Client: What chemical problem does this site on the Collinsella PTS lactose/cellobiose-specific IIB subunit pose?

Consultant: Greasy side chains lie beside amides and acids on a largely helical surface, so a binder must cover hydrophobic groups without stranding polar ones. All the structures and outcomes here are computed predictions, not measurements.

Client: The target sequence is MENVMKKVFICCTSGVTTGLLVQKIELEVSKRELPLEVEALPINVLVERLSEADAILLSPQVAFAQSGIREASDVPLASIDPDVYARADVAAIVDAALELLASNA

The starting binder is SSEAEVDIEEIIEVIKDLLRDVLGLSDDEAERIIERILEAAGGDEEAIKEIFRALIKMIIRKKADGS

This is the structural model for those sequences.
Amino acid sequence: MENVMKKVFICCTSGVTTGLLVQKIELEVSKRELPLEVEALPINVLVERLSEADAILLSPQVAFAQSGIREASDVPLASIDPDVYARADVAAIVDAALELLASNA
Amino acid sequence: SSEAEVDIEEIIEVIKDLLRDVLGLSDDEAERIIERILEAAGGDEEAIKEIFRALIKMIIRKKADGS
């Protein structure tokens, strides 16, 4: 099985507040040498770029929209646990992304 | 889930962004639609969330069908 780069989107309500979190996630991805590209997007950009995603993680602030996205898209998607998000537990966030990618759901 | 954390004004701003950035409406058109949404919801937070979910679903389906 080849080492294929996967694209994971983290969705938030605004495009500004997750930059530091993404930097920490990128360090974790690099540390683990994972073939993941992680990008944070506000939901209005996400809906334009769904076809690029291999998986989507929703911040707690947009978790209420999960059913609308799931009913209209086959892209694997889950909401980030609020405690995980609040603590910036990037190991847990990366684990969640890997679970989605493995589930092929 | 932390659905109680979402500020209704933030939801309204995101709807406005969807109308302008994704649906290509002018500022005036988006504002008029926001006014109608607020009138229909009557300040009911859950009604506004349902409108948001429906809008997201519609946009994604249109783009999947889309051109």
């Amino acid at each position: 099985m080849e080492n294929v780069m996967k694209k994971v989107f983290i969705c938030c309500t605004s495009g500004v507040t997750t930059g530091l979190l993404v930097q920490k996630i990128e360090l974790e991805v690099s540390k683990r040498e994972l073939p993941l590209e992680v990008e944070a997007l506000p939901i209005n950009v996400l809906v334009e770029r769904l076809s690029e995603a291999d998986a989507i993680l929703l911040s707690p602030q947009v978790a209420f929209a999960q059913s609308g996205i799931r009913e209209a898209s086959d892209v694997p998607l889950a909401s980030i646990d609020p405690d995980v998000y609040a603590r910036a537990d990037v190991a847990a966030i990366v684990d969640a992304a890997l679970e989605l990618l493995a589930s092929n759901a | 889930s932390s659905e109680a954390e979402v500020d209704i004004e933030e939801i309204i701003e995101v709807i406005k962004d969807l109308l302008r950035d994704v649906l290509g409406l002018s500022d005036d058109e988006a504002e008029r639609i926001i006014e109608r949404i607020l009138e229909a919801a009557g300040g009911d937070e859950e009604a506004i969330k349902e409108i948001f979910r429906a809008l997201i679903k519609m946009i994604i389906r249109k783009k999947a069908d889309g051109s």

Tell me whether mutating alanine 4 to tyrosine and valine 22 to asparagine leaves predicted binding better or worse.

Consultant: Better, so this becomes the baseline, the design to beat. The binder's loop residue Ala4 has no lasting contact, whereas Tyr4 rests against target Pro60, Gln61 and Pro82. In binder helix 1, Val22 leans on Asn44, Val47 and Glu48; Asn22 hydrogen-bonds to Glu48 and the Asn44 backbone, plausibly suiting those polar neighbours. Either mutation could be responsible.

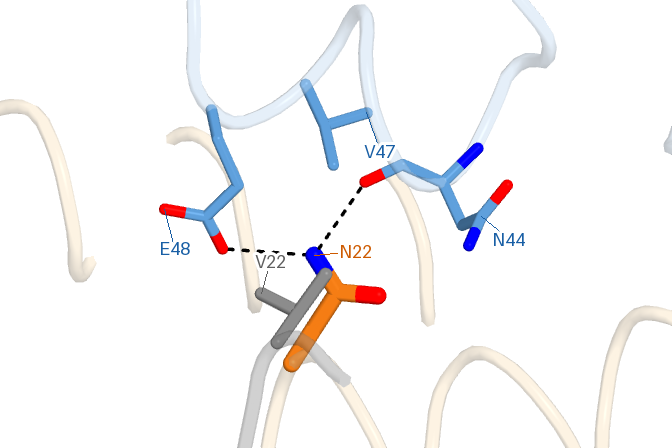
Valine 22 to asparagine near Asn44, Val47 and Glu48, with the old side chain gray, the new one orange and target residues blue. Here and below, any dashes link polar atoms that lie close in one sampled model; some don't hold up in repeat predictions, and the text doesn't count them.

Client: Following tyrosine 4 to phenylalanine and lysine 57 to glutamate, how does the binder compare?

Consultant: It is predicted to bind worse, so the baseline stands. Phe4, lacking the hydroxyl, keeps the target's prolines but loses Gln61. In binder helix 3, Lys57's salt bridge to target Glu71 gives way to two neighbouring negative charges, which probably repel.

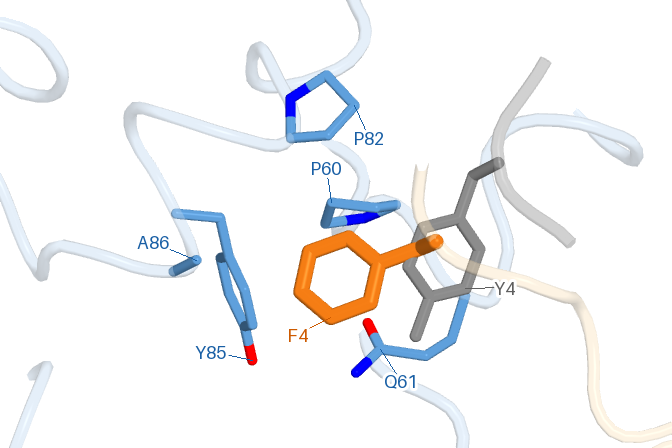
Tyrosine 4 to phenylalanine near target Pro60, Gln61 and Pro82.

Client: Do asparagine 22 to glutamine, phenylalanine 52 to valine, isoleucine 60 to threonine and arginine 61 to glycine help or hurt?

Consultant: They hurt badly in the prediction, and no reliable bound arrangement emerges. In the baseline's helix 3, Phe52 covers target Ile43, Phe64 and Ala65, while Ile60 nestles among Val47, Leu50, Ile69 and Ala72. Smaller replacements may underfill these patches, though disturbing the hydrogen bonds of Asn22 and Arg61 could also matter.

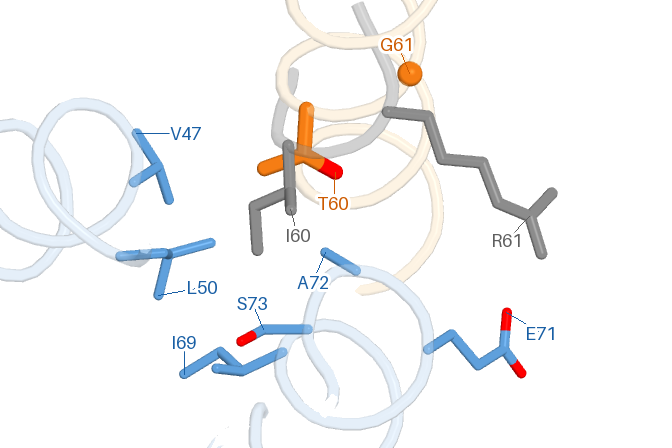
Isoleucine 60 to threonine and arginine 61 to glycine near target Val47, Leu50, Ile69 and Ala72.

Client: Tell me how aspartate 17 to serine, aspartate 21 to threonine, isoleucine 59 to methionine and isoleucine 60 to valine leave the binder.

Consultant: Far worse, as modelled. In helix 1, Thr21 loses Asp21's hydrogen bond to target Asn44, which residue 17 only grazes either way. Met59 loosens the contact with Val47, and the shorter Val60 no longer reaches Ile69. The blame cannot be divided.

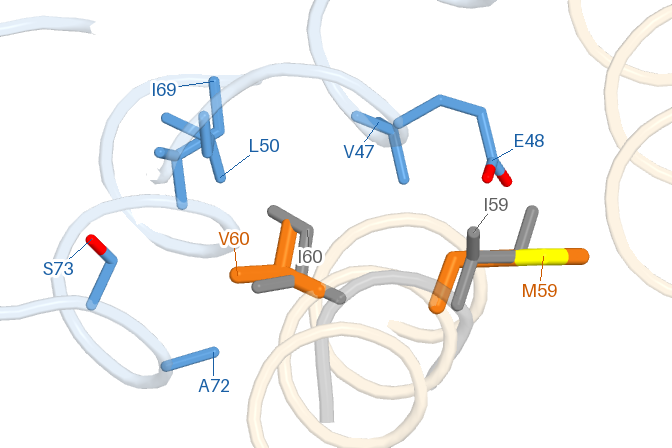
Isoleucine 60 to valine and isoleucine 59 to methionine near target Val47, Leu50 and Ile69.

Client: Following glutamate 9 to proline, valine 14 to leucine, isoleucine 56 to leucine and lysine 63 to alanine, how does it compare?

Consultant: It is predicted to bind better and becomes the baseline. In helix 1, residue 9 stays off the target, while residue 14 moves from Thr13 to Phe64, a natural hydrophobic partner. In helix 3, Leu56 keeps Ile43 and trades Val47 for Ala65. Improved packing may outweigh losing Lys63's salt bridge to Glu48 and binder Glu10's hydrogen bond to Thr13.

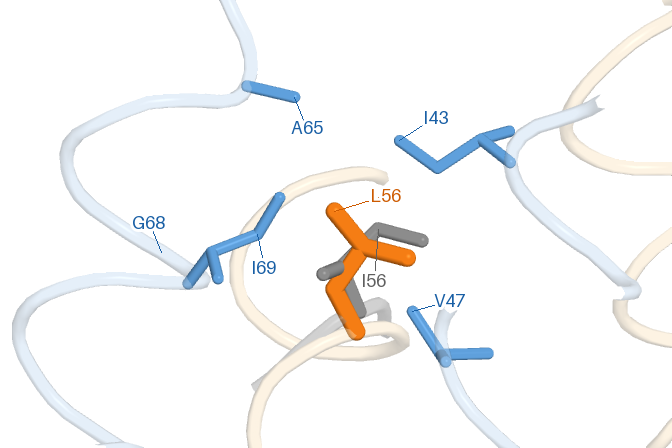
Isoleucine 56 to leucine near target Ile43, Val47 and Ala65.

Client: Do tyrosine 4 to glutamine and leucine 56 to phenylalanine help or hurt?

Consultant: They hurt predicted binding greatly. Tyr4 lies against target Pro60, Gln61, Tyr85 and Ala86 in this baseline, but Gln4 finds no stable partner. Phe56 adds Val47 and Ile69, so extra contact does not rescue the pair.

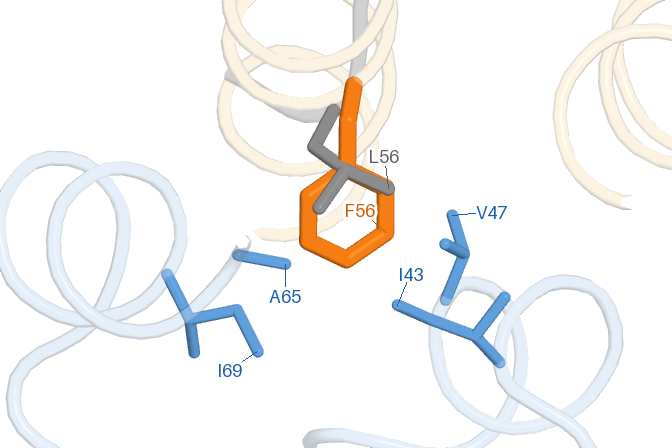
Leucine 56 to phenylalanine near target Ile43, Val47, Ala65 and Ile69.

Client: Tell me whether glutamate 3 to tyrosine and leucine 18 to isoleucine leave it better or worse.

Consultant: Neither; predicted binding is about equal, and the baseline stays. Loop residue 3 goes from no lasting contact to brushing target Gln61. In helix 1, Ile18 meets Asn44 as the similarly sized Leu18 does.

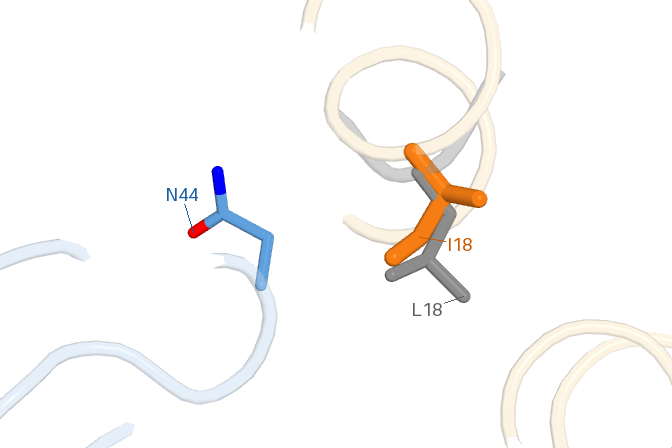
Leucine 18 to isoleucine beside target Asn44.

Client: Following lysine 49 to leucine and arginine 53 to phenylalanine, how does it compare?

Consultant: It is predicted to bind far worse, with no trustworthy placement on the target. In the baseline's helix 3, Lys49 lies against target Phe64 and Arg53 hydrogen-bonds to that residue's backbone. A phenylalanine side chain cannot supply that bond, which may contribute.

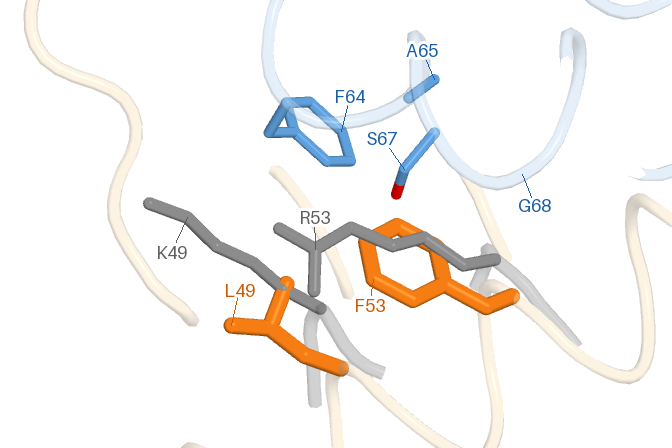
Arginine 53 to phenylalanine and lysine 49 to leucine near target Phe64 and Ala65.

Client: Do aspartate 21 to asparagine and leucine 56 to phenylalanine help or hurt?

Consultant: They hurt severely in the model. Asn21 loses the hydrogen bond to target Asn44. Phe56 again broadens its contacts, and binder Lys57 again loses Ala72. The ring may crowd this spot, although it is never tested alone.

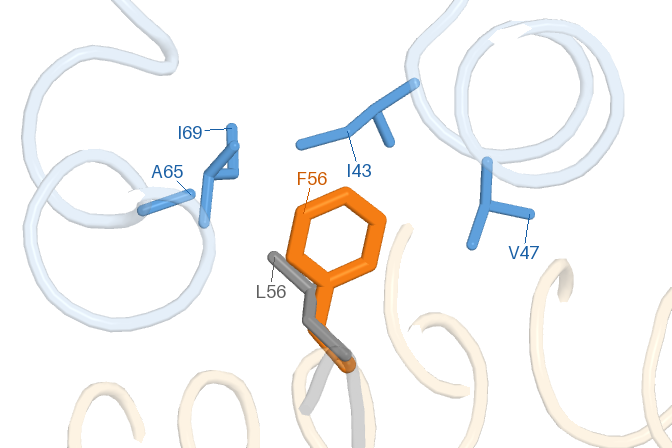
Leucine 56 to phenylalanine among target Ile43, Val47, Ala65 and Ile69.

Client: Tell me where leucine 14 to asparagine and arginine 53 to alanine leave it.

Consultant: Far worse, by prediction. Asn14 still touches target Phe64, but offers a polar amide to a greasy ring. Ala53 gives up the backbone hydrogen bond and only skims Ser67 and Gly68. Binder Tyr4 also loses Tyr85 and Ala86.

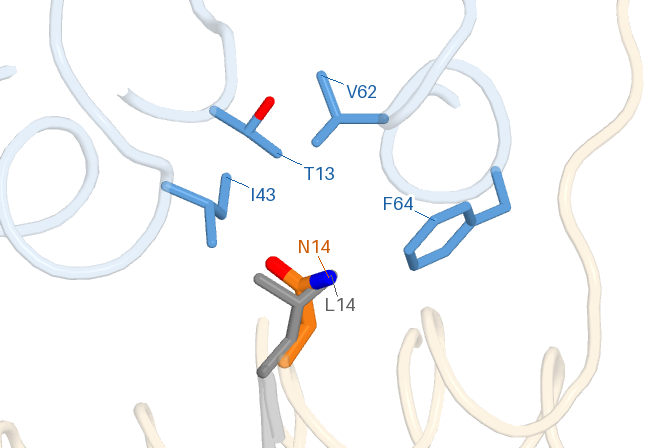
Leucine 14 to asparagine near target Thr13, Ile43 and Phe64.

Client: Following phenylalanine 52 to tyrosine and arginine 61 to glutamate, how does it compare?

Consultant: It is predicted to bind comparably, so the baseline holds. Tyr52 keeps target Ile43, Phe64 and Ala65, suggesting room for a hydroxyl. Residue 61 hardly reaches Glu71 or Ala72 before or after, perhaps explaining why charge reversal is tolerated.

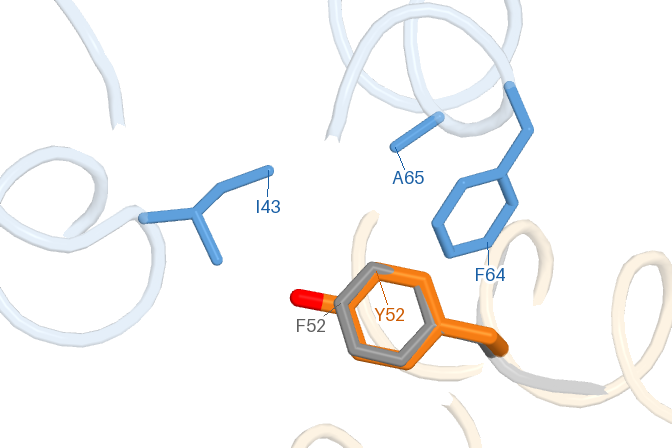
Phenylalanine 52 to tyrosine near target Ile43, Phe64 and Ala65.

Client: Do glutamate 3 to leucine, tyrosine 4 to asparagine, arginine 53 to histidine and isoleucine 60 to valine help or hurt?

Consultant: They hurt heavily, as computed. Residue 3 stays off the target, and His53 preserves the bond to Phe64's backbone. Asn4 touches only Pro60 and Pro82, while Val60 again misses Ile69. Reduced coverage at these two positions is a plausible cause.

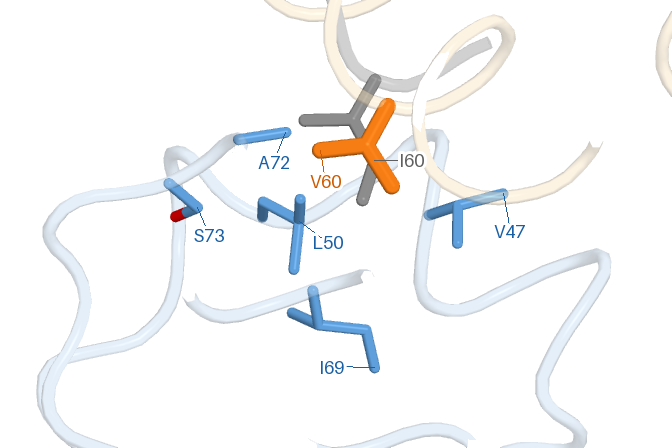
Isoleucine 60 to valine near target Val47, Leu50, Ile69 and Ala72.

Client: Tell me whether aspartate 21 to tyrosine and isoleucine 60 to tyrosine leave it better or worse.

Consultant: Far worse, in the prediction. Tyr21 forfeits the hydrogen bond to target Asn44. Tyr60 keeps Leu50 and Ala72 but loses Val47 and Ile69, and binder Lys57 slips off Gly68 and Ala72. The ring may be too bulky to settle in.

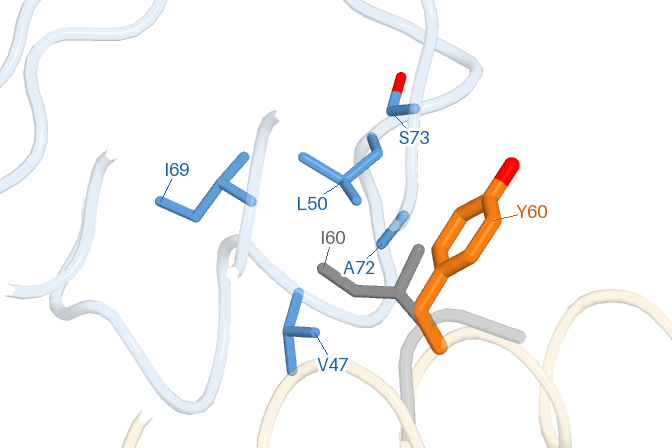
Isoleucine 60 to tyrosine near target Val47, Leu50, Ile69 and Ala72.

Client: Following tyrosine 4 to threonine, leucine 18 to tyrosine, asparagine 22 to histidine and lysine 63's replacement, alanine, to asparagine, how does it compare?

Consultant: It is predicted to bind far worse. Tyr18 gains hydrogen bonds to the target backbone at Ile43 and Asn44, and Asn63 gains one at Val47. But Thr4 loses its hold, His22 keeps Glu48 while losing Asn44, and binder Asp21 and Leu14 release Asn44 and Phe64 respectively. The new bonds apparently cannot compensate.

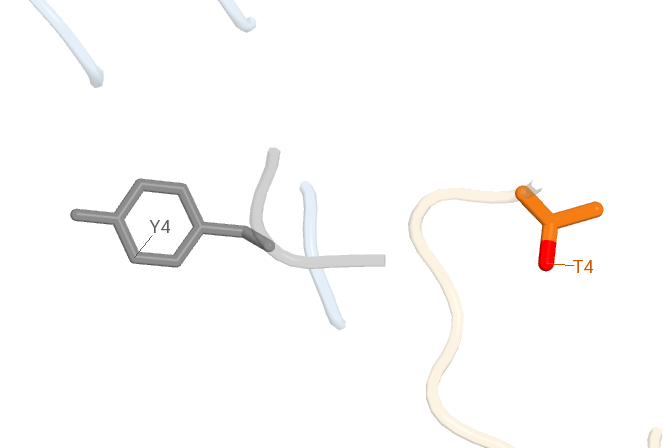
Tyrosine 4 to threonine, with the old binder overlaid on the new pose and no target residue near enough to draw.

Client: Do lysine 49 to isoleucine, isoleucine 59 to valine, isoleucine 60 to leucine and arginine 61 to isoleucine help or hurt?

Consultant: They hurt predicted binding sharply, leaving no dependable complex to inspect. The baseline uses Lys49 against target Phe64, Ile59 against Val47 and Ile60 in its hydrophobic patch, with Arg61 peripheral. Altered side-chain shapes may matter, but no contacts identify a cause.

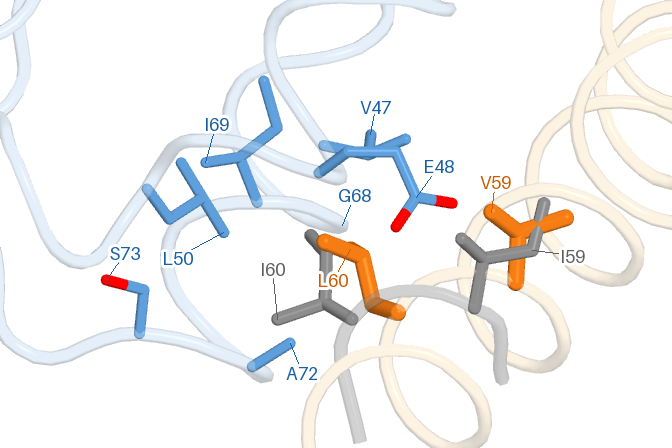
Isoleucine 60 to leucine and isoleucine 59 to valine near target Val47, Leu50 and Ile69.

Client: Tell me whether isoleucine 59 to alanine and alanine 64 to lysine leave it better or worse.

Consultant: Better, as predicted, making this the baseline. Near the end of helix 3, Lys64 hydrogen-bonds to the backbone of target Ala72, where Ala64 has no lasting contact. Ala59 largely withdraws from Val47, but binder Asn22 and Ala63 now meet it, and Leu56 reaches Ile69. The new bond, the repacking or both may help.

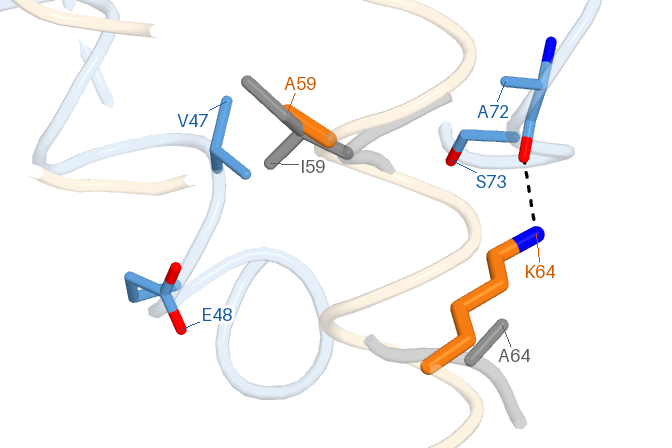
Isoleucine 59 to alanine and alanine 64 to lysine near target Val47 and Ala72.

Client: Following leucine 56 to threonine and lysine 64 to tyrosine, how does it compare?

Consultant: It is predicted to bind far worse, so neither is kept. The smaller, more polar Thr56 retains target Ile43 but loses Ile69. Tyr64 drops the backbone hydrogen bond and only brushes Leu50, Ala72 and Ser73. Both losses could contribute.

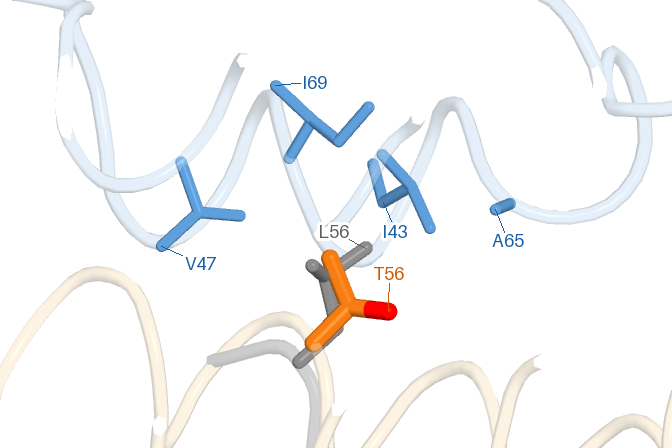
Leucine 56 to threonine near target Ile43 and Ile69.

Client: Which design comes out best, and what does this target want?

Consultant: The one that gains Ala59 and Lys64, while keeping Tyr4, Pro9, Leu14, Asn22, Leu56 and Ala63. It is predicted to bind far better than the start, with a confidently modelled interface. Its sequence is SSEYEVDIPEIIELIKDLLRDNLGLSDDEAERIIERILEAAGGDEEAIKEIFRALLKMAIRKAKDGS

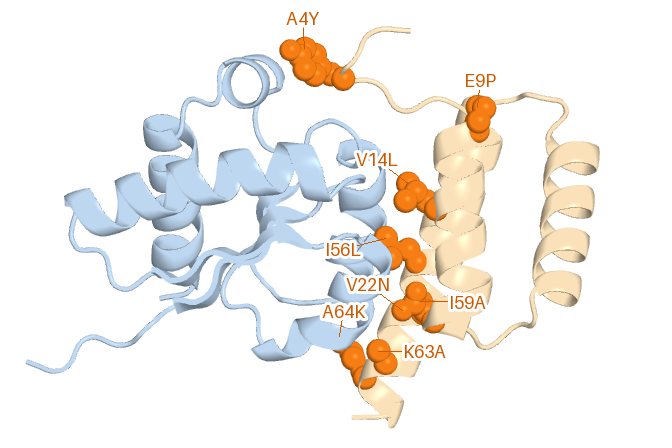
The final complex, with the target pale blue, the binder pale orange and side chains that differ from the start as orange spheres.

Consultant: Mutations always come in groups here, so individual preferences are inferences. The predictions favor a hydrophobic centre: binder Ile60 against target Val47, Leu50, Ile69 and Ala72, Leu56 against Ile43 and Ile69, and phenylalanine or tyrosine at 52 against Ile43 and Phe64. Binder Val6, Ile11, Leu14 and Lys49 also surround Phe64, while Tyr4 covers the target's prolines.

Around that, they favor matched polar groups: binder Asp21 and Asn22 for target Asn44 and Glu48, Lys57 for Glu71, and hydrogen-bond donors at 53 and 64 for the backbone of Phe64 and Ala72. Alanine suffices at 59 and 63. They argue against small polar residues at 4, an acid at 57, rings or shorter side chains at 56 and 60, and giving up Asp21's hydrogen bond.